# Side-chain replacements in a minibinder against a Stenotrophomonas DUF4288 protein

The target was a DUF4288 domain-containing protein from Stenotrophomonas.

Target sequence: MWYCAHAIFHYRYEGQTSITVHENVYLIEAASPDDALLEAKRLASEYEQVGEDSCLEIGGVKAEYRFSGIRKLIAVQPDGDSATGKVCSGSEVTYSVFEVDSLQDVESLASGDSTAVVYRE

Starting binder sequence: SKERVVKLAINIVKKEGRFRLTLFVDGIEIEITVTRIGENRFLAIIEYIEGGEVETEKVYLNSYEELISFLREMLSLAPLENIRLHLLQ

Backbone model:
Amino acid sequence: MWYCAHAIFHYRYEGQTSITVHENVYLIEAASPDDALLEAKRLASEYEQVGEDSCLEIGGVKAEYRFSGIRKLIAVQPDGDSATGKVCSGSEVTYSVFEVDSLQDVESLASGDSTAVVYRE
Amino acid sequence: SKERVVKLAINIVKKEGRFRLTLFVDGIEIEITVTRIGENRFLAIIEYIEGGEVETEKVYLNSYEELISFLREMLSLAPLENIRLHLLQ
């Protein structure tokens, strides 16, 4: 069965004034949600740059790229019947729910512009 | 491992638009600045610095596959301890 795992990563370095966060989505085939979660965490750890072995620098100082956790795990529903188990064109693989204050914010978000949101889920 | 460096560099250029990689190879400093200039297009500016002299090369990469291959080739030039990845903001 297929799952989408939303993995949260962030940068960490001395003197930072804000924290850039990445939401990285992984497609995972697993027998159960528990197995998918374990695989998601294992996969995410391969993307880290942490500790003394980190080769990352930001603003001239040593930095880390840390895995922060799995925000959500979504089971992908195969369209047309679970008997095939196939994901097809038009299948919904994941989603996010946001809240904004105006229709102008909706237009900004839809056009791909930088938009402040409340990330609900 | 060098594959972790490649993975992080790809994430950085995808999500931040640019990174710089510094290698030290037999007394030569190699600085590689990669910028995403299109959805699947990248410009790599390679500076070879030796004894105060700089030679510069430009390479256009037209897919993530080309970028990954380029990075693997560059990283093969130096051991991991001689590699630095910089996020440029």

All structures and binding outcomes described here were computed, and none was measured experimentally.

## Trial 1: I12V

Binder I12, in the first helix, lightly touched target Y11 and L56. Replacing it with valine left predicted binding essentially unchanged, and the parent sequence was retained. V12 still grazed target Y11 but no longer reached L56, suggesting that the extra methylene of isoleucine contributed little.

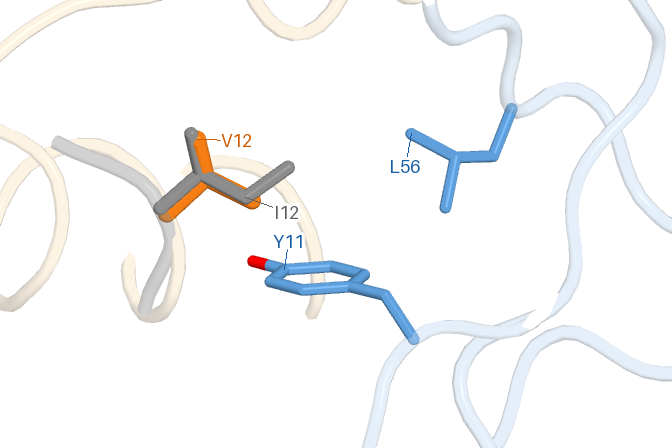
Binder I12V near target Y11 and L56, with the old side chain in gray, the new one in orange and target residues in blue. The close-ups each come from a single predicted structure, whose polar contacts are dashed; the discussion ignores those that don't recur across predictions.

## Trial 2: R4Y and E16R

Both replacements lay in the binder's first helix, where R4 brushed target S45, E46, E48 and Q49, and E16 hydrogen-bonded to target H22. Predicted binding became much weaker, and the pair was discarded. No reliable complex was obtained. Removing a positive charge near target glutamates or losing an acceptor beside the histidine could each have been responsible.

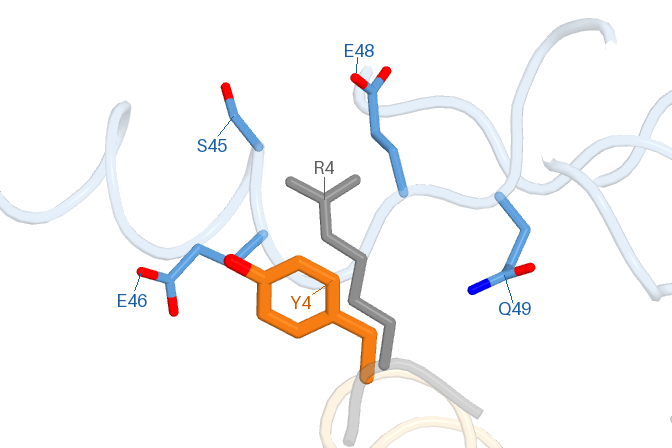
Binder R4Y with target S45, E46, E48 and Q49.

## Trial 3: L8R

Binder L8, also in the first helix, rested against target Q49, L56 and Y65. With arginine there, predicted binding was weaker, so leucine stayed. The variant could not be placed with confidence, but a long, charged side chain was probably ill suited to this largely nonpolar patch.

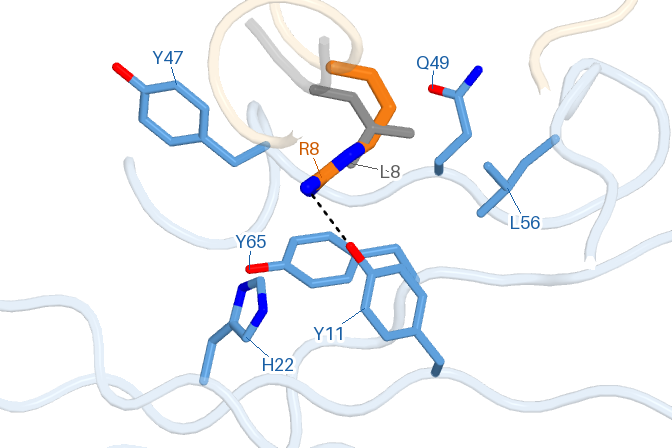
Binder L8R with target Y11, H22, Y47, Q49, L56 and Y65.

## Trial 4: R4K and H86R

Binder R4 made only glancing contacts around target E46, while binder H86, in the fifth strand, lay against target E57. The replacements made no appreciable difference to predicted binding and were not adopted. K4 settled against target E46, R86 only grazed E57, and binder N11 lost contact with target Y47. Neither new residue formed a salt bridge, despite the nearby glutamates.

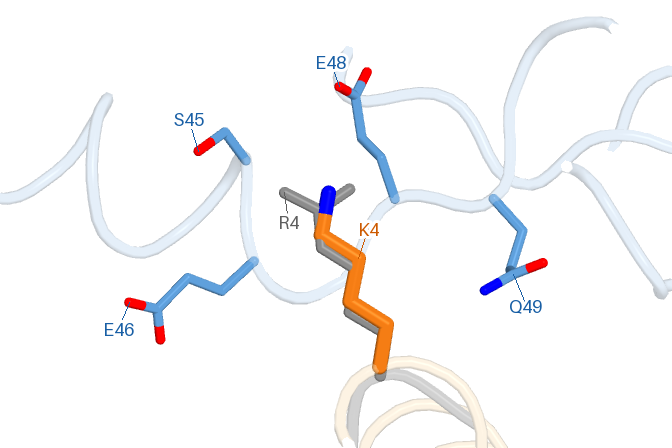
Binder R4K beside target S45, E46, E48 and Q49.

## Trial 5: E16Y and L87Q

Binder E16 hydrogen-bonded to target H22. Binder L87, in the fifth strand, contacted target Y11 and I58 and paired with E57 through backbone hydrogen bonding. Predicted binding was stronger, and this variant became the parent sequence.

Y16 preserved a hydrogen bond to target H22 and also lay against it. Q87 kept the backbone pairing and the contact with target Y11, to which it added a hydrogen bond. Both side chains thus combined surface contact with polar bonding to an aromatic residue, a plausible source of the gain, although their contributions were not separated.

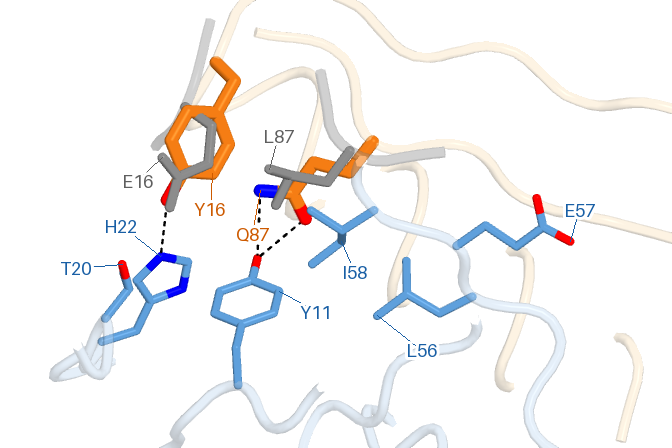
Binder L87Q and E16Y with target Y11, T20, H22, L56, E57 and I58.

## Trial 6: K7E and K15L

In the binder's first helix, K7 formed a salt bridge with target E46 and leaned on Y47, while K15 contacted target H22 and hydrogen-bonded to N24. The pair was rejected after predicted binding weakened sharply. The binding geometry was uncertain. Glutamate would be expected to repel target E46, and a leucine side chain could not hydrogen-bond to N24, so either replacement may have contributed.

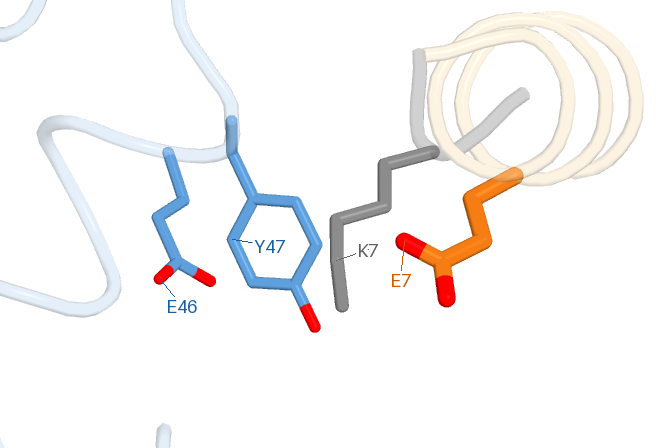
Binder K7E with target E46 and Y47.

## Trial 7: K7I

This replacement changed only binder K7, the lysine that touched target Y47 and formed the salt bridge with E46. Weaker predicted binding followed, and lysine was kept. I7 maintained contact with target Y47 but lost E46 altogether, suggesting that nonpolar contact with the tyrosine could not substitute for the charge pair.

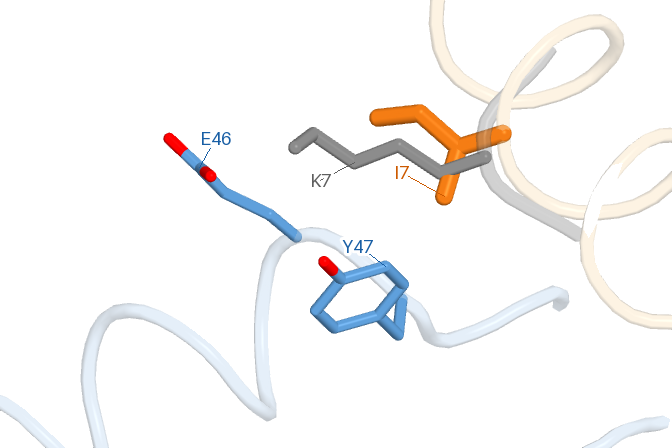
Binder K7I next to target E46 and Y47.

## Trial 8: L8P and L80Y

Binder L8 sat against target Q49, L56 and Y65, and binder L80, in a loop, touched target C55. Together the replacements gave much stronger predicted binding, and both entered the parent sequence.

P8 contacted target Y47 and Q49. Y80 lay against target D53 and C55 and hydrogen-bonded to their backbones and to Q49. Elsewhere in the binder, R4 left target E46 and gained a salt bridge with D53 and a backbone hydrogen bond to Q49, while L85 gained and V5 lost contact with target C55.

The polar network around this target loop offered a likely explanation. Tyrosine supplied a hydroxyl that leucine lacked, and proline, although usually disruptive in helices, may have helped reposition binder R4. Neither replacement was tested alone.

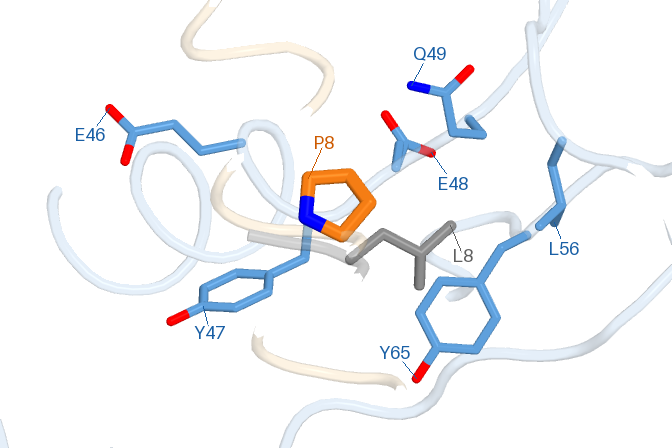
Binder L8P with target E46, Y47, E48, Q49, L56 and Y65.

## Trial 9: Y80R and Q87Y

Binder Y80 engaged target Q49, D53 and C55. Binder Q87 hydrogen-bonded to target Y11, touched I58 in this parent and paired with the E57 backbone. Predicted binding was far weaker, and neither replacement was kept. No dependable arrangement of the chains emerged. Flexible arginine may have fitted the target loop poorly, or the bulkier Y87 may have crowded target Y11.

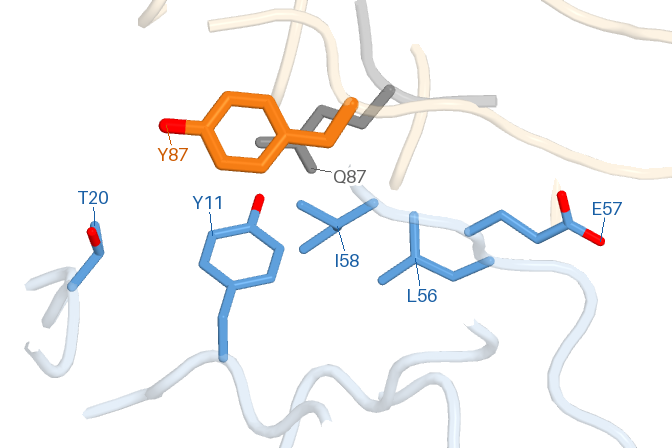
Binder Q87Y with target Y11, T20, L56, E57 and I58.

## Trial 10: R84T and L85E

In the binder's fifth strand, R84 skimmed target C55 and E57. Binder L85 paired with the backbones of those residues and nestled against target C55 and L56. A large drop in predicted binding left the parent sequence in place. The model gave no trustworthy complex. A carboxylate at position 85 would have faced nonpolar side chains close to acidic E57, though losing the charge of R84 could also have mattered.

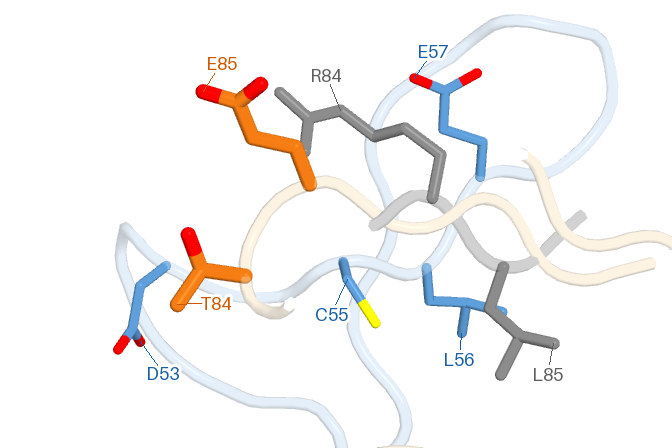
Binder L85E and R84T, with the variant superimposed on the parent's pose, near target D53, C55, L56 and E57.

## Trial 11: Y16L and L85D

Binder Y16 lay against and hydrogen-bonded to target H22, and binder L85 contacted target C55 and L56 within the strand pairing. This variant had much weaker predicted binding and was set aside. Its position on the target was unresolved. Leucine lacked the hydroxyl of Y16, while aspartate is charged and poorly suited to strands. Both acidic replacements of L85 were consistent with a nonpolar preference there, but each came with another change.

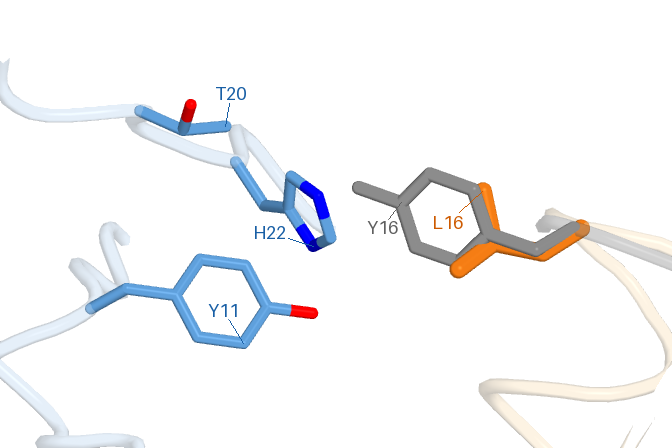
Binder Y16L, with the variant overlaid on the parent's pose, beside target Y11, T20 and H22.

## Trial 12: K7L and N11L

Binder K7 formed the salt bridge with target E46. One helical turn away, binder N11 touched target Y47 and hydrogen-bonded to Y65. Predicted binding weakened greatly, so both polar residues were retained.

L7 still contacted target E46 and Y47, and L11 contacted Y47 and Y65, but the salt bridge and hydrogen bond were gone. Binder Y80 also lost its bond to the target C55 backbone, while binder H86 gained one to target E57. As with K7I, nonpolar contact apparently did not compensate for the lost polar interactions.

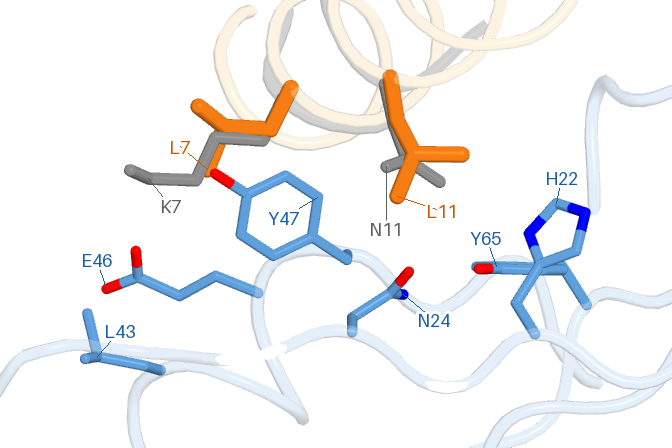
Binder N11L and K7L with target H22, N24, L43, E46, Y47 and Y65.

## Trial 13: H86V

In the parent sequence, binder H86 made only marginal contact with target E57. Valine gave stronger predicted binding and was carried forward. V86 likewise only grazed E57; binder V5 regained contact with target C55, and binder Y80 lost its hydrogen bond to that residue's backbone. These contacts did not explain the gain. Valine's preference for strands may have steadied the segment that paired with the target.

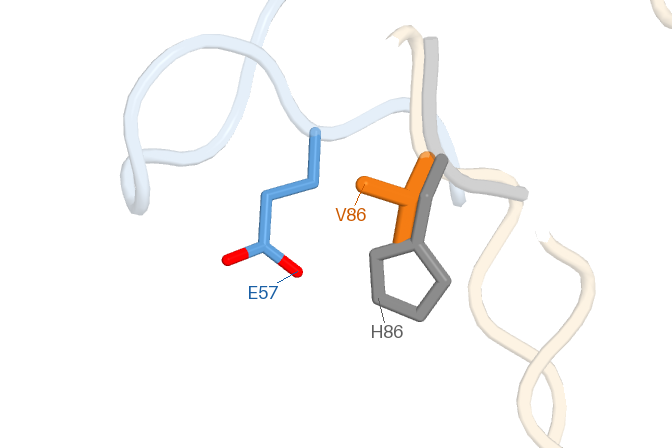
Binder H86V beside target E57.

## Trial 14: Y16E and Y80W

Binder Y16 engaged target H22, while binder Y80 hydrogen-bonded to target Q49 and the D53 backbone and rested on D53 and C55. Replacing both made predicted binding much weaker, and the tyrosines stayed. The complex could not be modelled reliably. Glutamate at position 16 had been accommodated in the starting design, which cast suspicion on the larger, hydroxyl-free tryptophan without isolating its effect.

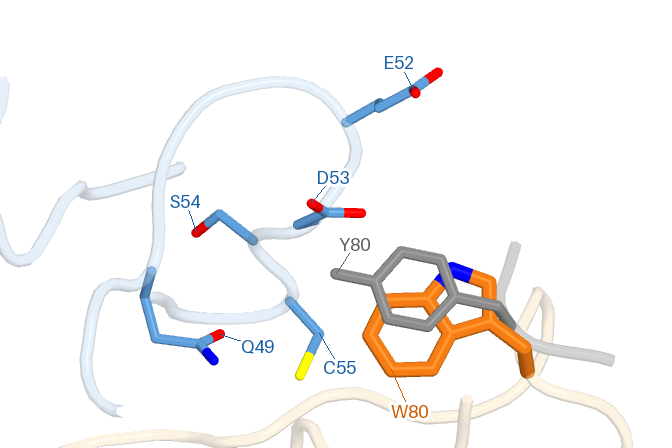
Binder Y80W with target Q49, E52, D53, S54 and C55.

## Trial 15: R4N and Y80G

Binder R4 formed a salt bridge with target D53, a hydrogen bond to the V50 backbone and, through its own backbone, another to Q49. Binder Y80 contacted the same target loop. Predicted binding fell steeply, and the parent sequence was unchanged. N4 preserved only the backbone bond to Q49, and G80 made no persistent target contact. Removing most of the binder's hold on this loop probably accounted for the loss.

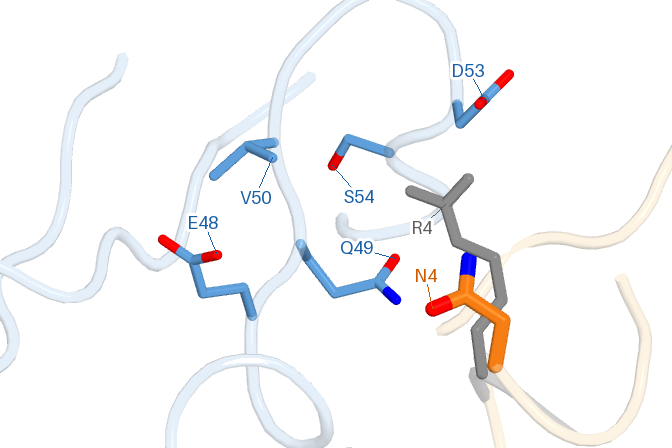
Binder R4N with target E48, Q49, V50, D53 and S54.

## Trial 16: R4H and Y80L

These replacements involved the same binder residues, R4 reaching target Q49, V50 and D53, and Y80 reaching Q49, D53 and C55. Predicted binding was weaker, and the variant was not adopted.

H4 hydrogen-bonded to target Q49 and the D53 backbone and lay against D53, but formed no salt bridge. L80 touched only target C55. Binder V5 and L85 lost contact with target C55 and L56, respectively. The remaining loop contacts may explain why the decline was smaller than with asparagine and glycine.

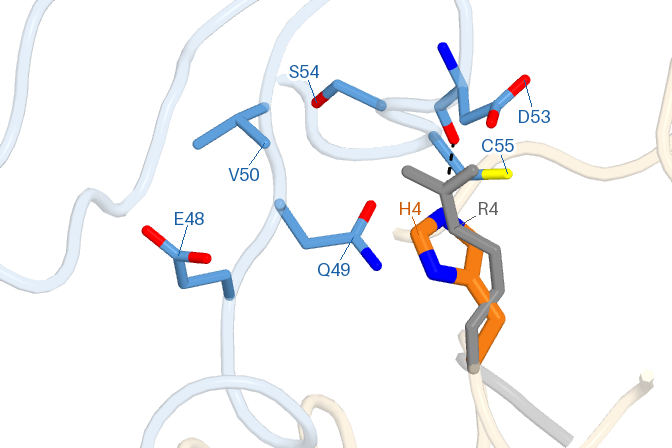
Binder R4H with target E48, Q49, V50, D53, S54 and C55.

## Final design and target preferences

The best design came from trial 13 and carried L8P, E16Y, L80Y, H86V and L87Q. Its interface was modelled with confidence, and its predicted binding was much stronger than that of the starting design.

Final binder sequence: SKERVVKPAINIVKKYGRFRLTLFVDGIEIEITVTRIGENRFLAIIEYIEGGEVETEKVYLNSYEELISFLREMLSLAPYENIRLVQLQ

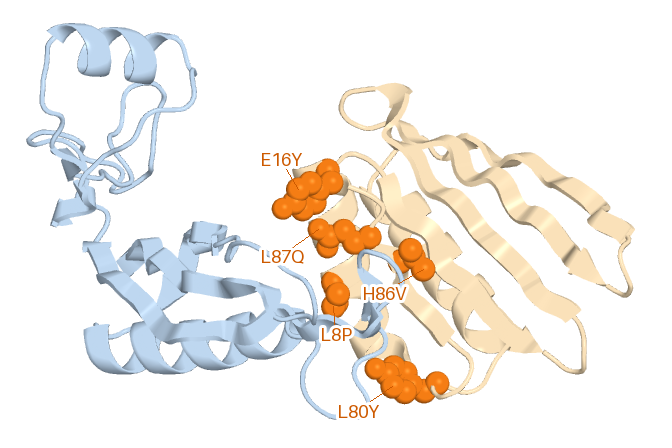
The whole final complex, with the target in pale blue, the binder in pale orange and side chains that differ from the start as orange spheres.

Along the binder's first helix, the predictions favored R4 paired with target D53, K7 paired with target E46, and compact P8 against target Y47 and Q49. They also favored hydrogen-bonding side chains, with binder N11, K15 and Y16 meeting target Y65, N24 and H22, respectively. At binder position 80, they favored tyrosine, which both covered and hydrogen-bonded to the target loop spanning Q49 to C55.

In the binder strand paired with target C55 and E57, the predictions favored nonpolar L85 against target C55 and L56, strand-forming V86, and Q87 hydrogen-bonded to target Y11.

The predictions disfavored arginine at binder position 8, acidic residues at 7 or 85, leucine or isoleucine in place of the helix's polar contacts, and every tested replacement of Y80. Among these preferences, only K7 over isoleucine, L8 over arginine and V86 over histidine rested on single replacements; the others were inferred from paired changes and modelled contacts.